Q: The target is an NYN domain-containing protein: MNNNSETKLVMLIDWQNINTYCYPNKVNLDSIIEQARTWGDLRHSIAFSGFEDKNGGMVRRLHSKSIEPRFTLTKQIKPKNGSRPRIKNAADIHLAVAAMSISHSSPGVSGFVIVSGDGGFLPLIRELKLLGNRVYVISPSPKSTQKALYQEVDGLAYYSELDGEEE

The starting nanobody, numbered sequentially, is: QVQLVESGGGLVQAGGTLKLSCAASGSISSFNIMAWYRQAPGKQRELVASIFSTGFIKYADSVKGRFTISKDNAENTLYLRMNSLKPEDTAVYYCKALLALPGRSEVYWGQGTQVTVSS

In silico complex, binder last:
């Protein structure tokens, strides 16, 4: 009987962060999913990205693994010095809002897996833990991670170590 | 501190079979992943097979259908059964274990065991 000992997890993927690390190779979604499943019962998975990253191949791959894609509008930011315009999107904000919404509205969920090496998620991690959740992180690699920012997570894995890459 | 010790390597003729073992000094049930890697002379170390604590198994394309990874939690041992061996399988085979801990990841490697496949 597995009635309450296993953490009920939602996985939230910062798509651009992990996809950029993997380029030109595709993200190995099975490795991420199976790592998340080592920490608990994975109930739902959401990938957050800007529309600039949307394509049919990506959407089909995410769907085939039951990962919900969520896309946000993008904004070009014109730099003062004449360099190329930069793309800004709110995918990291949408991820954080979704995490907090799920934490308050989904009584069966007791933990989160965040797939990102972005230290900007530390405030989210701290808030989720304060609310009584377990928080786990899958970061792209040790080199792309500010390790001090993840000292407080309940578990940490590196994508580079899941796919057999040695860093 | 976990130690991994490989055994079962040796010289074998092409078409033959070997079974590698990796004995751990502690419980392997807590490892997120255990894996076999190999490194041939002059080449980079490559994944051969991995097994997640969930039971999910991944093989390199070059060994699919010929090699089988398994583990025995009671004996704290990881195995690699290698059938239909080819000269290109000649390499040092390494055992790897990954433990995802609060705030850190720990990776353990064995010292390796030599497999030589003669034509």
């Amino acid at each position: 009987m597995n009635n309450n000992s296993e953490t009920k997890l939602v996985m939230l993927i910062d798509w651009q962060n992990i996809n950029t690390y993997c380029y030109p190779n595709k993200v190995n979604l099975d490795s991420i999913i199976e790592q998340a499943r080592t920490w608990g019962d994975l109930r739902h998975s959401i990938a957050f990205s800007g529309f600039e990253d949307k394509n049919g191949g990506m959407v089909r791959r995410l769907h085939s693994k039951s990962i919900e894609p969520r896309f946000t509008l993008t904004k070009q930011i014109k730099p003062k010095n004449g360099s190329r315009p930069r793309i800004k999107n709110a995918a990291d904000i949408h991820l954080a809002v979704a995490a907090m919404s799920i934490s308050h509205s989904s009584p069966g969920v007791s933990g989160f897996v965040i797939v990102s090496g972005d230290g900007g998620f530390l405030p989210l991690i701290r808030e989720l833990k304060l609310l009584g959740n377990r928080v786990y992180v899958i970061s792209p690699s040790p080199k792309s991670t500010q390790k001090a920012l993840y000292q407080e997570v309940d578990g940490l894995a590196y994508y580079s170590e899941l796919d057999g890459e040695e860093e | 501190q976990v130690q991994l010790v490989e055994s079962g390597g040796g010289l074998v003729q092409a078409g033959g079979t070997l079974k590698l073992s990796c004995a751990a000094s502690g419980s392997i049930s807590s490892f997120n992943i255990m894996a076999w890697y190999r490194q041939a002379p002059g080449k980079q170390r490559e994944l051969v097979a991995s097994i997640f604590s969930t039971g999910f198994i991944k093989y390199a394309d070059s060994v699919k259908g010929r090699f089988t990874i398994s583990k025995d939690n009671a004996e704290n041992t990881l195995y690699l059964r290698m059938n239909s061996l080819k000269p290109e399988d000649t390499a040092v085979y390494y055992c790897k274990a990954l433990l995802a801990l609060p705030g850190r990841s720990e990776v353990y490697w064995g010292q390796g065991t030599q497999v030589t496949v003669s034509s």

A: Every structure and effect described here comes from prediction, not measurement.

Q: True or false: with the replacements N32D and F56Y, the nanobody is predicted to bind less tightly.

A: True, so the starting design remains the template, the best so far. In CDR1, D32 still touches target T38 but loses the asparagine's hydrogen bond to it. In CDR2, Y56 hydrogen-bonds to target D30, where phenylalanine only packs. That gain apparently fails to cover the loss.

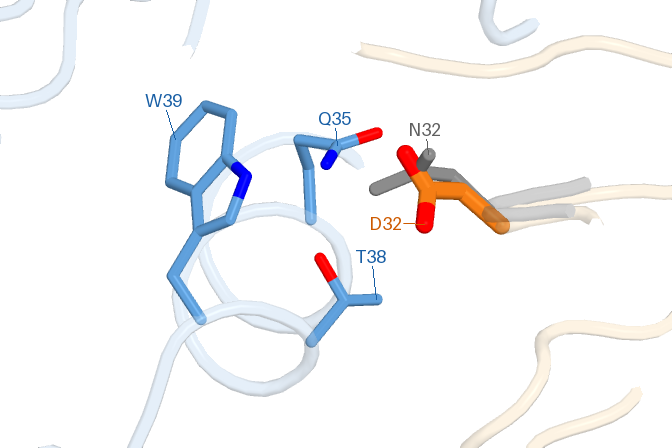
N32D near target Q35, T38 and W39, with the old side chain gray, the new orange and target residues blue. These views use one predicted model apiece and draw its polar contacts as dashes; the text goes by what most predictions agree on, which may be fewer bonds.

Q: Do S53H and A100L weaken or strengthen the modelled association?

A: They weaken it greatly. In the template, S53 in CDR2 grazes target T38, and A100 in CDR3 rests against target W39. Both replacements add bulk, so crowding is plausible, but the variant cannot be placed reliably.

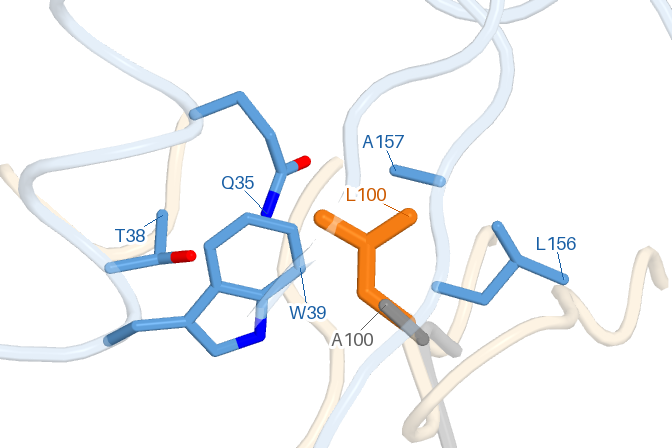
A100L, overlaid on the template's pose, near target W39 and L156.

Q: Is the variant with K96N and P102H, both in CDR3, predicted to be the better binder?

A: No, far worse. The template's K96 hydrogen-bonds to the backbone of target E161, and its P102 lies against target D154. Asparagine may be too short, and losing proline may loosen the loop, though the new geometry is uncertain.

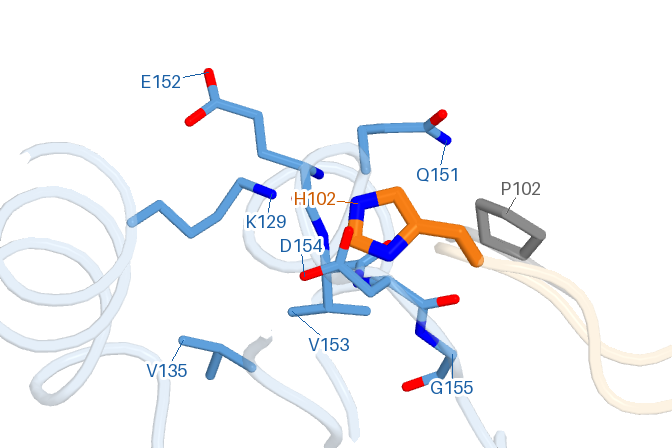
P102H, overlaid on the template's pose, near target V153 and D154.

Q: Do A100D and V107Y leave predicted affinity intact?

A: No, it drops sharply, and no dependable pose emerges. These CDR3 positions originally touch target W39 and E161, respectively. Burying a charge beside tryptophan could be costly, as could fitting a ring into valine's space.

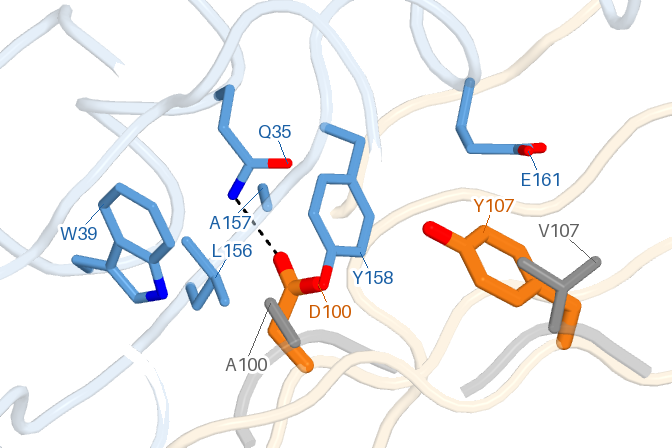
A100D and V107Y near target W39, Y158 and E161.

Q: If the template acquires L98H and P102K, which way is binding expected to move?

A: Downward. In CDR3, H98 keeps leucine's contact with target E161 and adds a hydrogen bond to its backbone, while K102 still meets target D154. However, binder G103 loses its backbone bond to target V153, among other shifts, suggesting a less well seated loop.

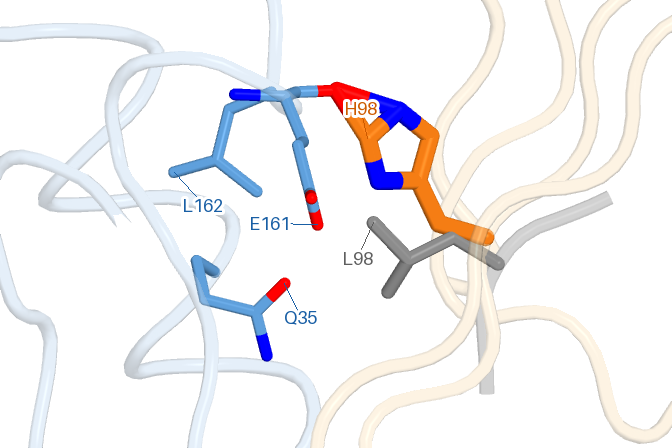
L98H near target Q35, E161 and L162.

Q: True or false: L101I with P102I loosens predicted binding.

A: True, by a wide margin. The template's L101 pairs backbone to backbone with target strand residue L156. Two adjacent beta-branched residues might distort this stretch of CDR3, but there is no trustworthy pose to confirm it.

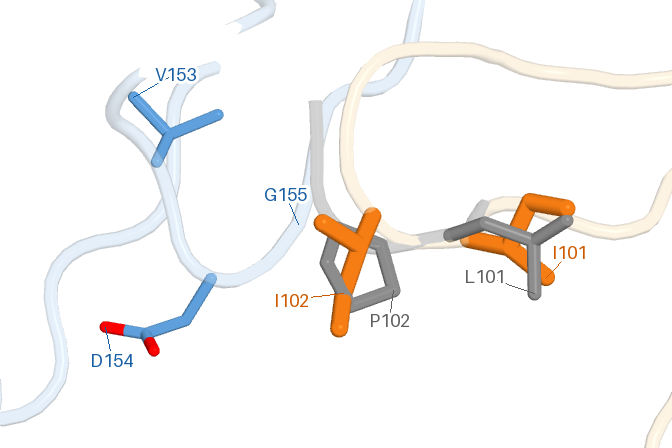
L101I and P102I near target V153, D154 and G155.

Q: Do A100Y and P102H strengthen or weaken the computed association?

A: They weaken it severely, leaving the binder's placement unresolved. Large rings replace the compact residues facing target W39 and D154. Space may be tight there, though neither replacement can be blamed alone.

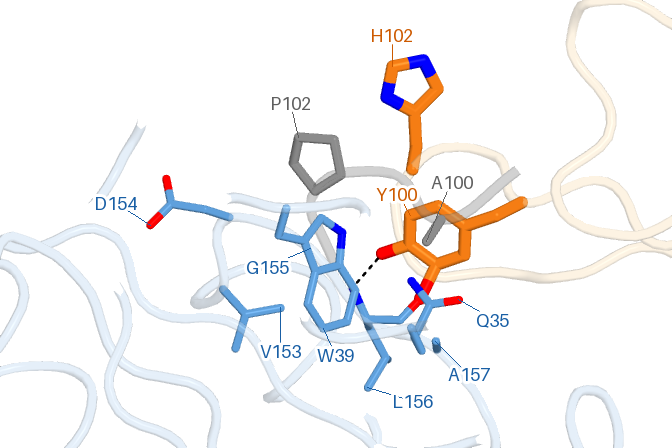
A100Y and P102H near target W39 and D154.

Q: Do I33R and F56Y make a better predicted binder?

A: Yes, and this becomes the template. In CDR1, R33 keeps isoleucine's contact with target L162 and adds hydrogen bonds to the backbone of target E161 and L162. Binder Y56 bonds to target D30 while still lying against D30 and E34. Since F56Y also appears in a losing round, arginine's reach and donor groups may matter more, but neither replacement is isolated.

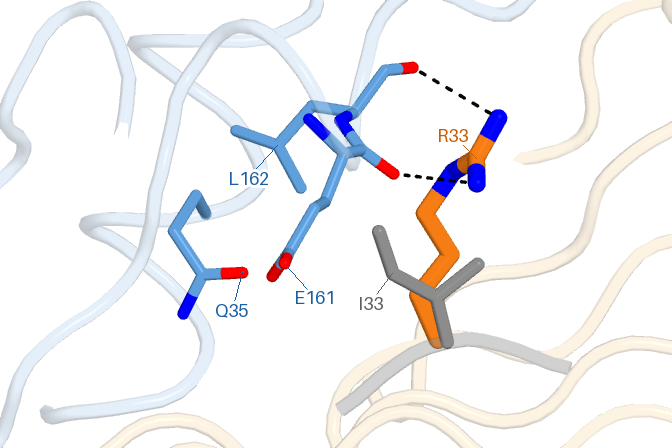
I33R near target Q35, E161 and L162.

Q: Does predicted affinity survive F52I and L101I?

A: No, it falls steeply. In CDR2, F52 lies against target E34, Q35 and L162, whereas I52 meets R37 and T38. Binder I101 loses the backbone bond to target L156 and only brushes that strand. Branching close to the main chain may hinder the pairing.

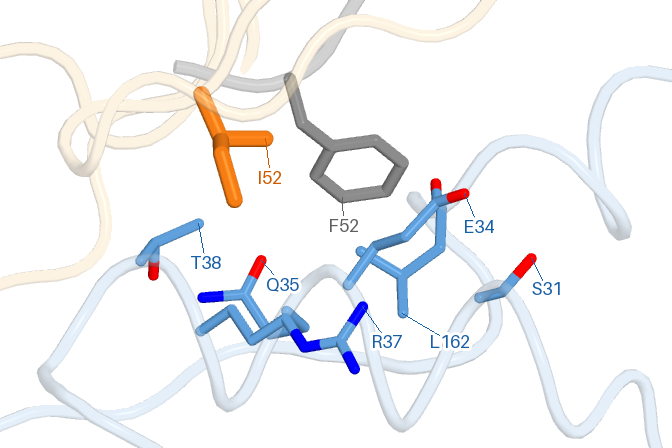
F52I near target E34, Q35, R37, T38 and L162.

Q: Suppose the template takes L101T and R104V. Where does modelled binding go?

A: Far down. Binder T101, also beta-branched, likewise loses the bond to target L156, while CDR3 position 104 hardly touches L156 before or after. This points toward position 101, without proof: even a backbone bond can depend on the side chain.

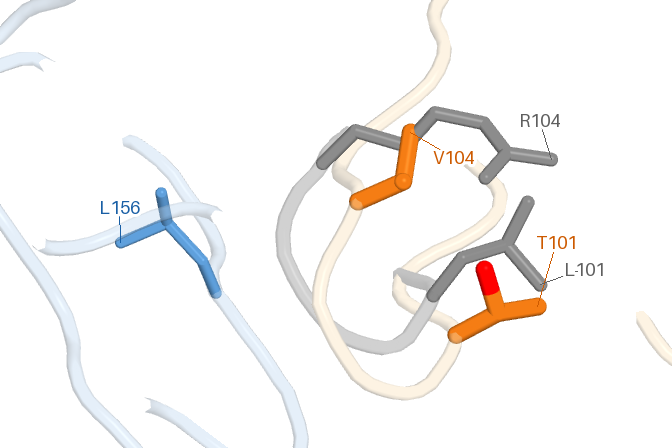
L101T and R104V near target L156.

Q: True or false: the T54Y and Y56H variant is predicted to bind less tightly than the template.

A: True, much less. In the template's CDR2, T54 hydrogen-bonds to target E34 and nestles against R37 and T38, while Y56 bonds to target D30. A bulky ring at 54 and a shorter one at 56 may fit this helix poorly, although the new contacts are unresolved.

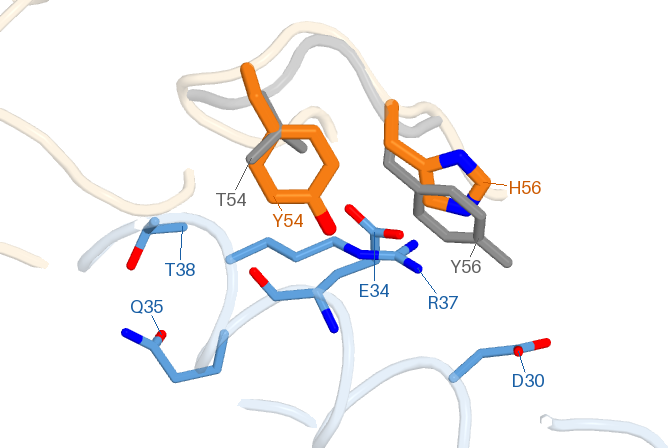
T54Y and Y56H, overlaid on the template's pose, near target D30, E34 and R37.

Q: Do R33F and F52Y weaken or strengthen the predicted association?

A: They strengthen it, and both enter the template. Binder F33 gives up arginine's hydrogen bonds but spreads across target E161, L162 and D163. Binder Y52 keeps contact with target E34 and gains a hydrogen bond to D163, which binder S50 now touches too. Together they appear to hold the target's C-terminal tail better.

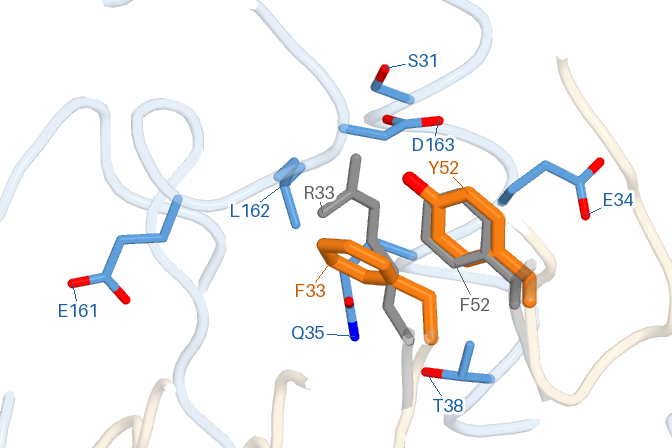
R33F and F52Y near target E34, E161, L162 and D163.

Q: Is the F33L and Y56F variant expected to bind better?

A: Yes, and it becomes the template. Binder L33 retains target L162 and D163 but leaves E161, and F56 loses the hydrogen bond to target D30 while keeping its packing. Meanwhile, framework Y37 and R45 gain contacts with target E167. Perhaps the smaller leucine lets the tail settle along the framework.

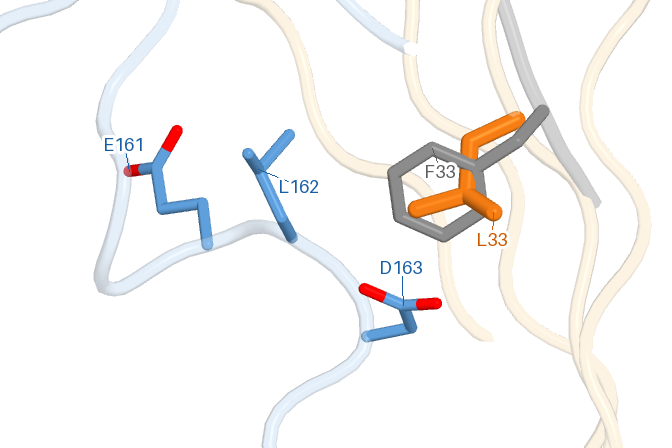
F33L near target E161, L162 and D163.

Q: Do S50D and Y52W preserve computed affinity?

A: No, it drops a long way. The template's S50 and Y52, both in CDR2, hydrogen-bond to target D163. D50 has no stable contact, and W52 touches target S31, E34, Q35 and L162 but leaves D163. Both bonds vanish, and the new aspartate may repel the acidic tail.

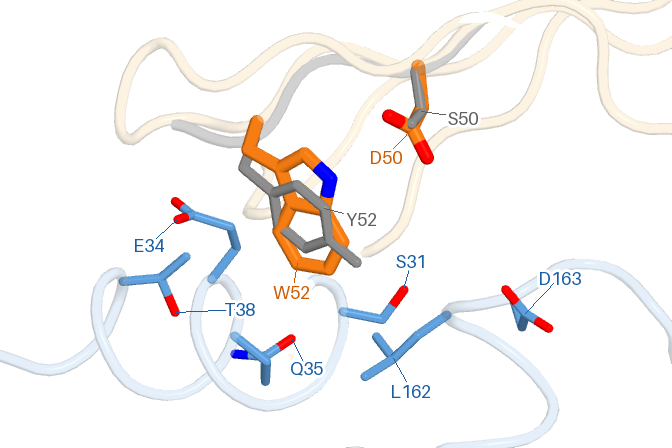
S50D and Y52W near target E34, L162 and D163.

Q: If the template gains S50D and K96R, which way does predicted binding move?

A: Steeply downward, with no reliable pose. In the template, S50 bonds to target D163, while K96 bonds to the backbone of target E161 and L162 and forms a salt bridge with E167. Arginine keeps the charge but changes the shape; S50D, shared with the previous round, could also explain the loss.

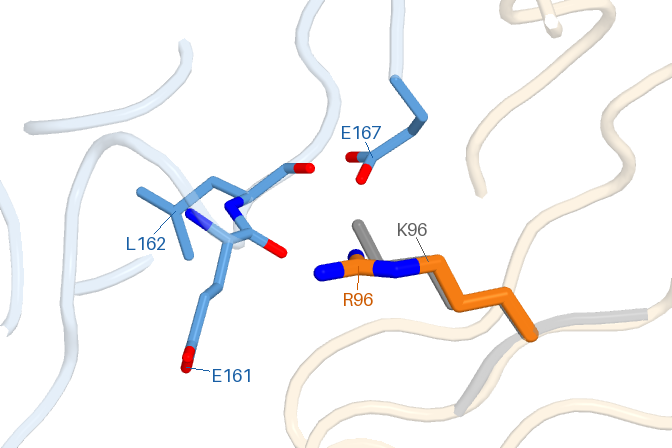
K96R, overlaid on the template's pose, near target E161, L162 and E167.

Q: True or false: S50G with S53T gives weaker modelled binding.

A: True, far weaker. Binder T53 touches target T38 more fully than serine does, but G50 loses the bond to target D163, and framework Y37 and R45 lose tail contacts. Since glycine brings no charge, the serine hydroxyl itself probably matters.

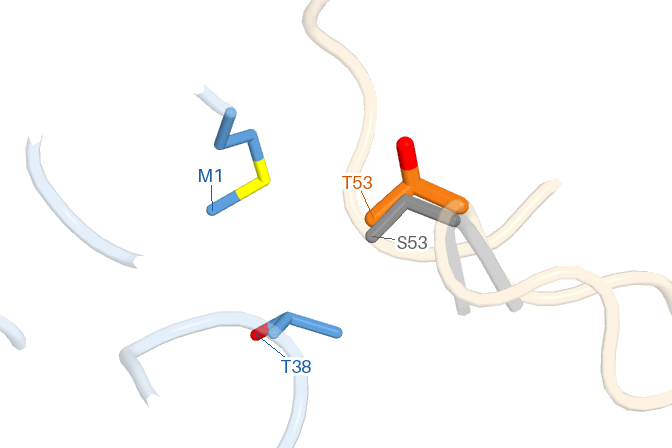
S53T near target M1 and T38.

Q: Which design is best overall?

A: The starting nanobody with I33L and F52Y, its F56 restored, is predicted to bind far better than the original: QVQLVESGGGLVQAGGTLKLSCAASGSISSFNLMAWYRQAPGKQRELVASIYSTGFIKYADSVKGRFTISKDNAENTLYLRMNSLKPEDTAVYYCKALLALPGRSEVYWGQGTQVTVSS

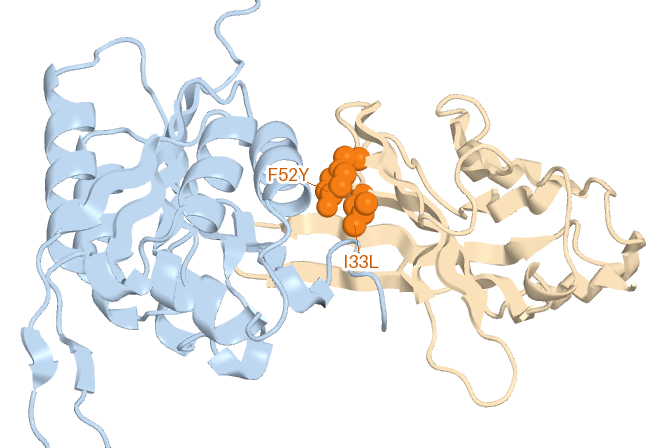
The final complex, target pale blue and binder pale orange, with side chains that differ from the start as orange spheres.

Q: What does this target want from a binder?

A: The predictions favor a hold on its acidic tail, E161 to E167: leucine packing at binder position 33, hydroxyls at 50 and 52 for target D163, lysine at 96, and framework support from Y37, R45 and L47. Along the target helix from D30 to T38, they favor hydrogen bonds from binder N32 and T54, with phenylalanine or tyrosine at 56. In CDR3, they favor small A100 against target W39, and L101, P102 and G103 positioned for backbone bonds to target L156 and V153.

They disfavor aspartate or glycine at binder position 50, bulk or charge at 100, beta-branching at 101 and loss of proline at 102. Because the replacements come in pairs, each single-position preference remains an inference.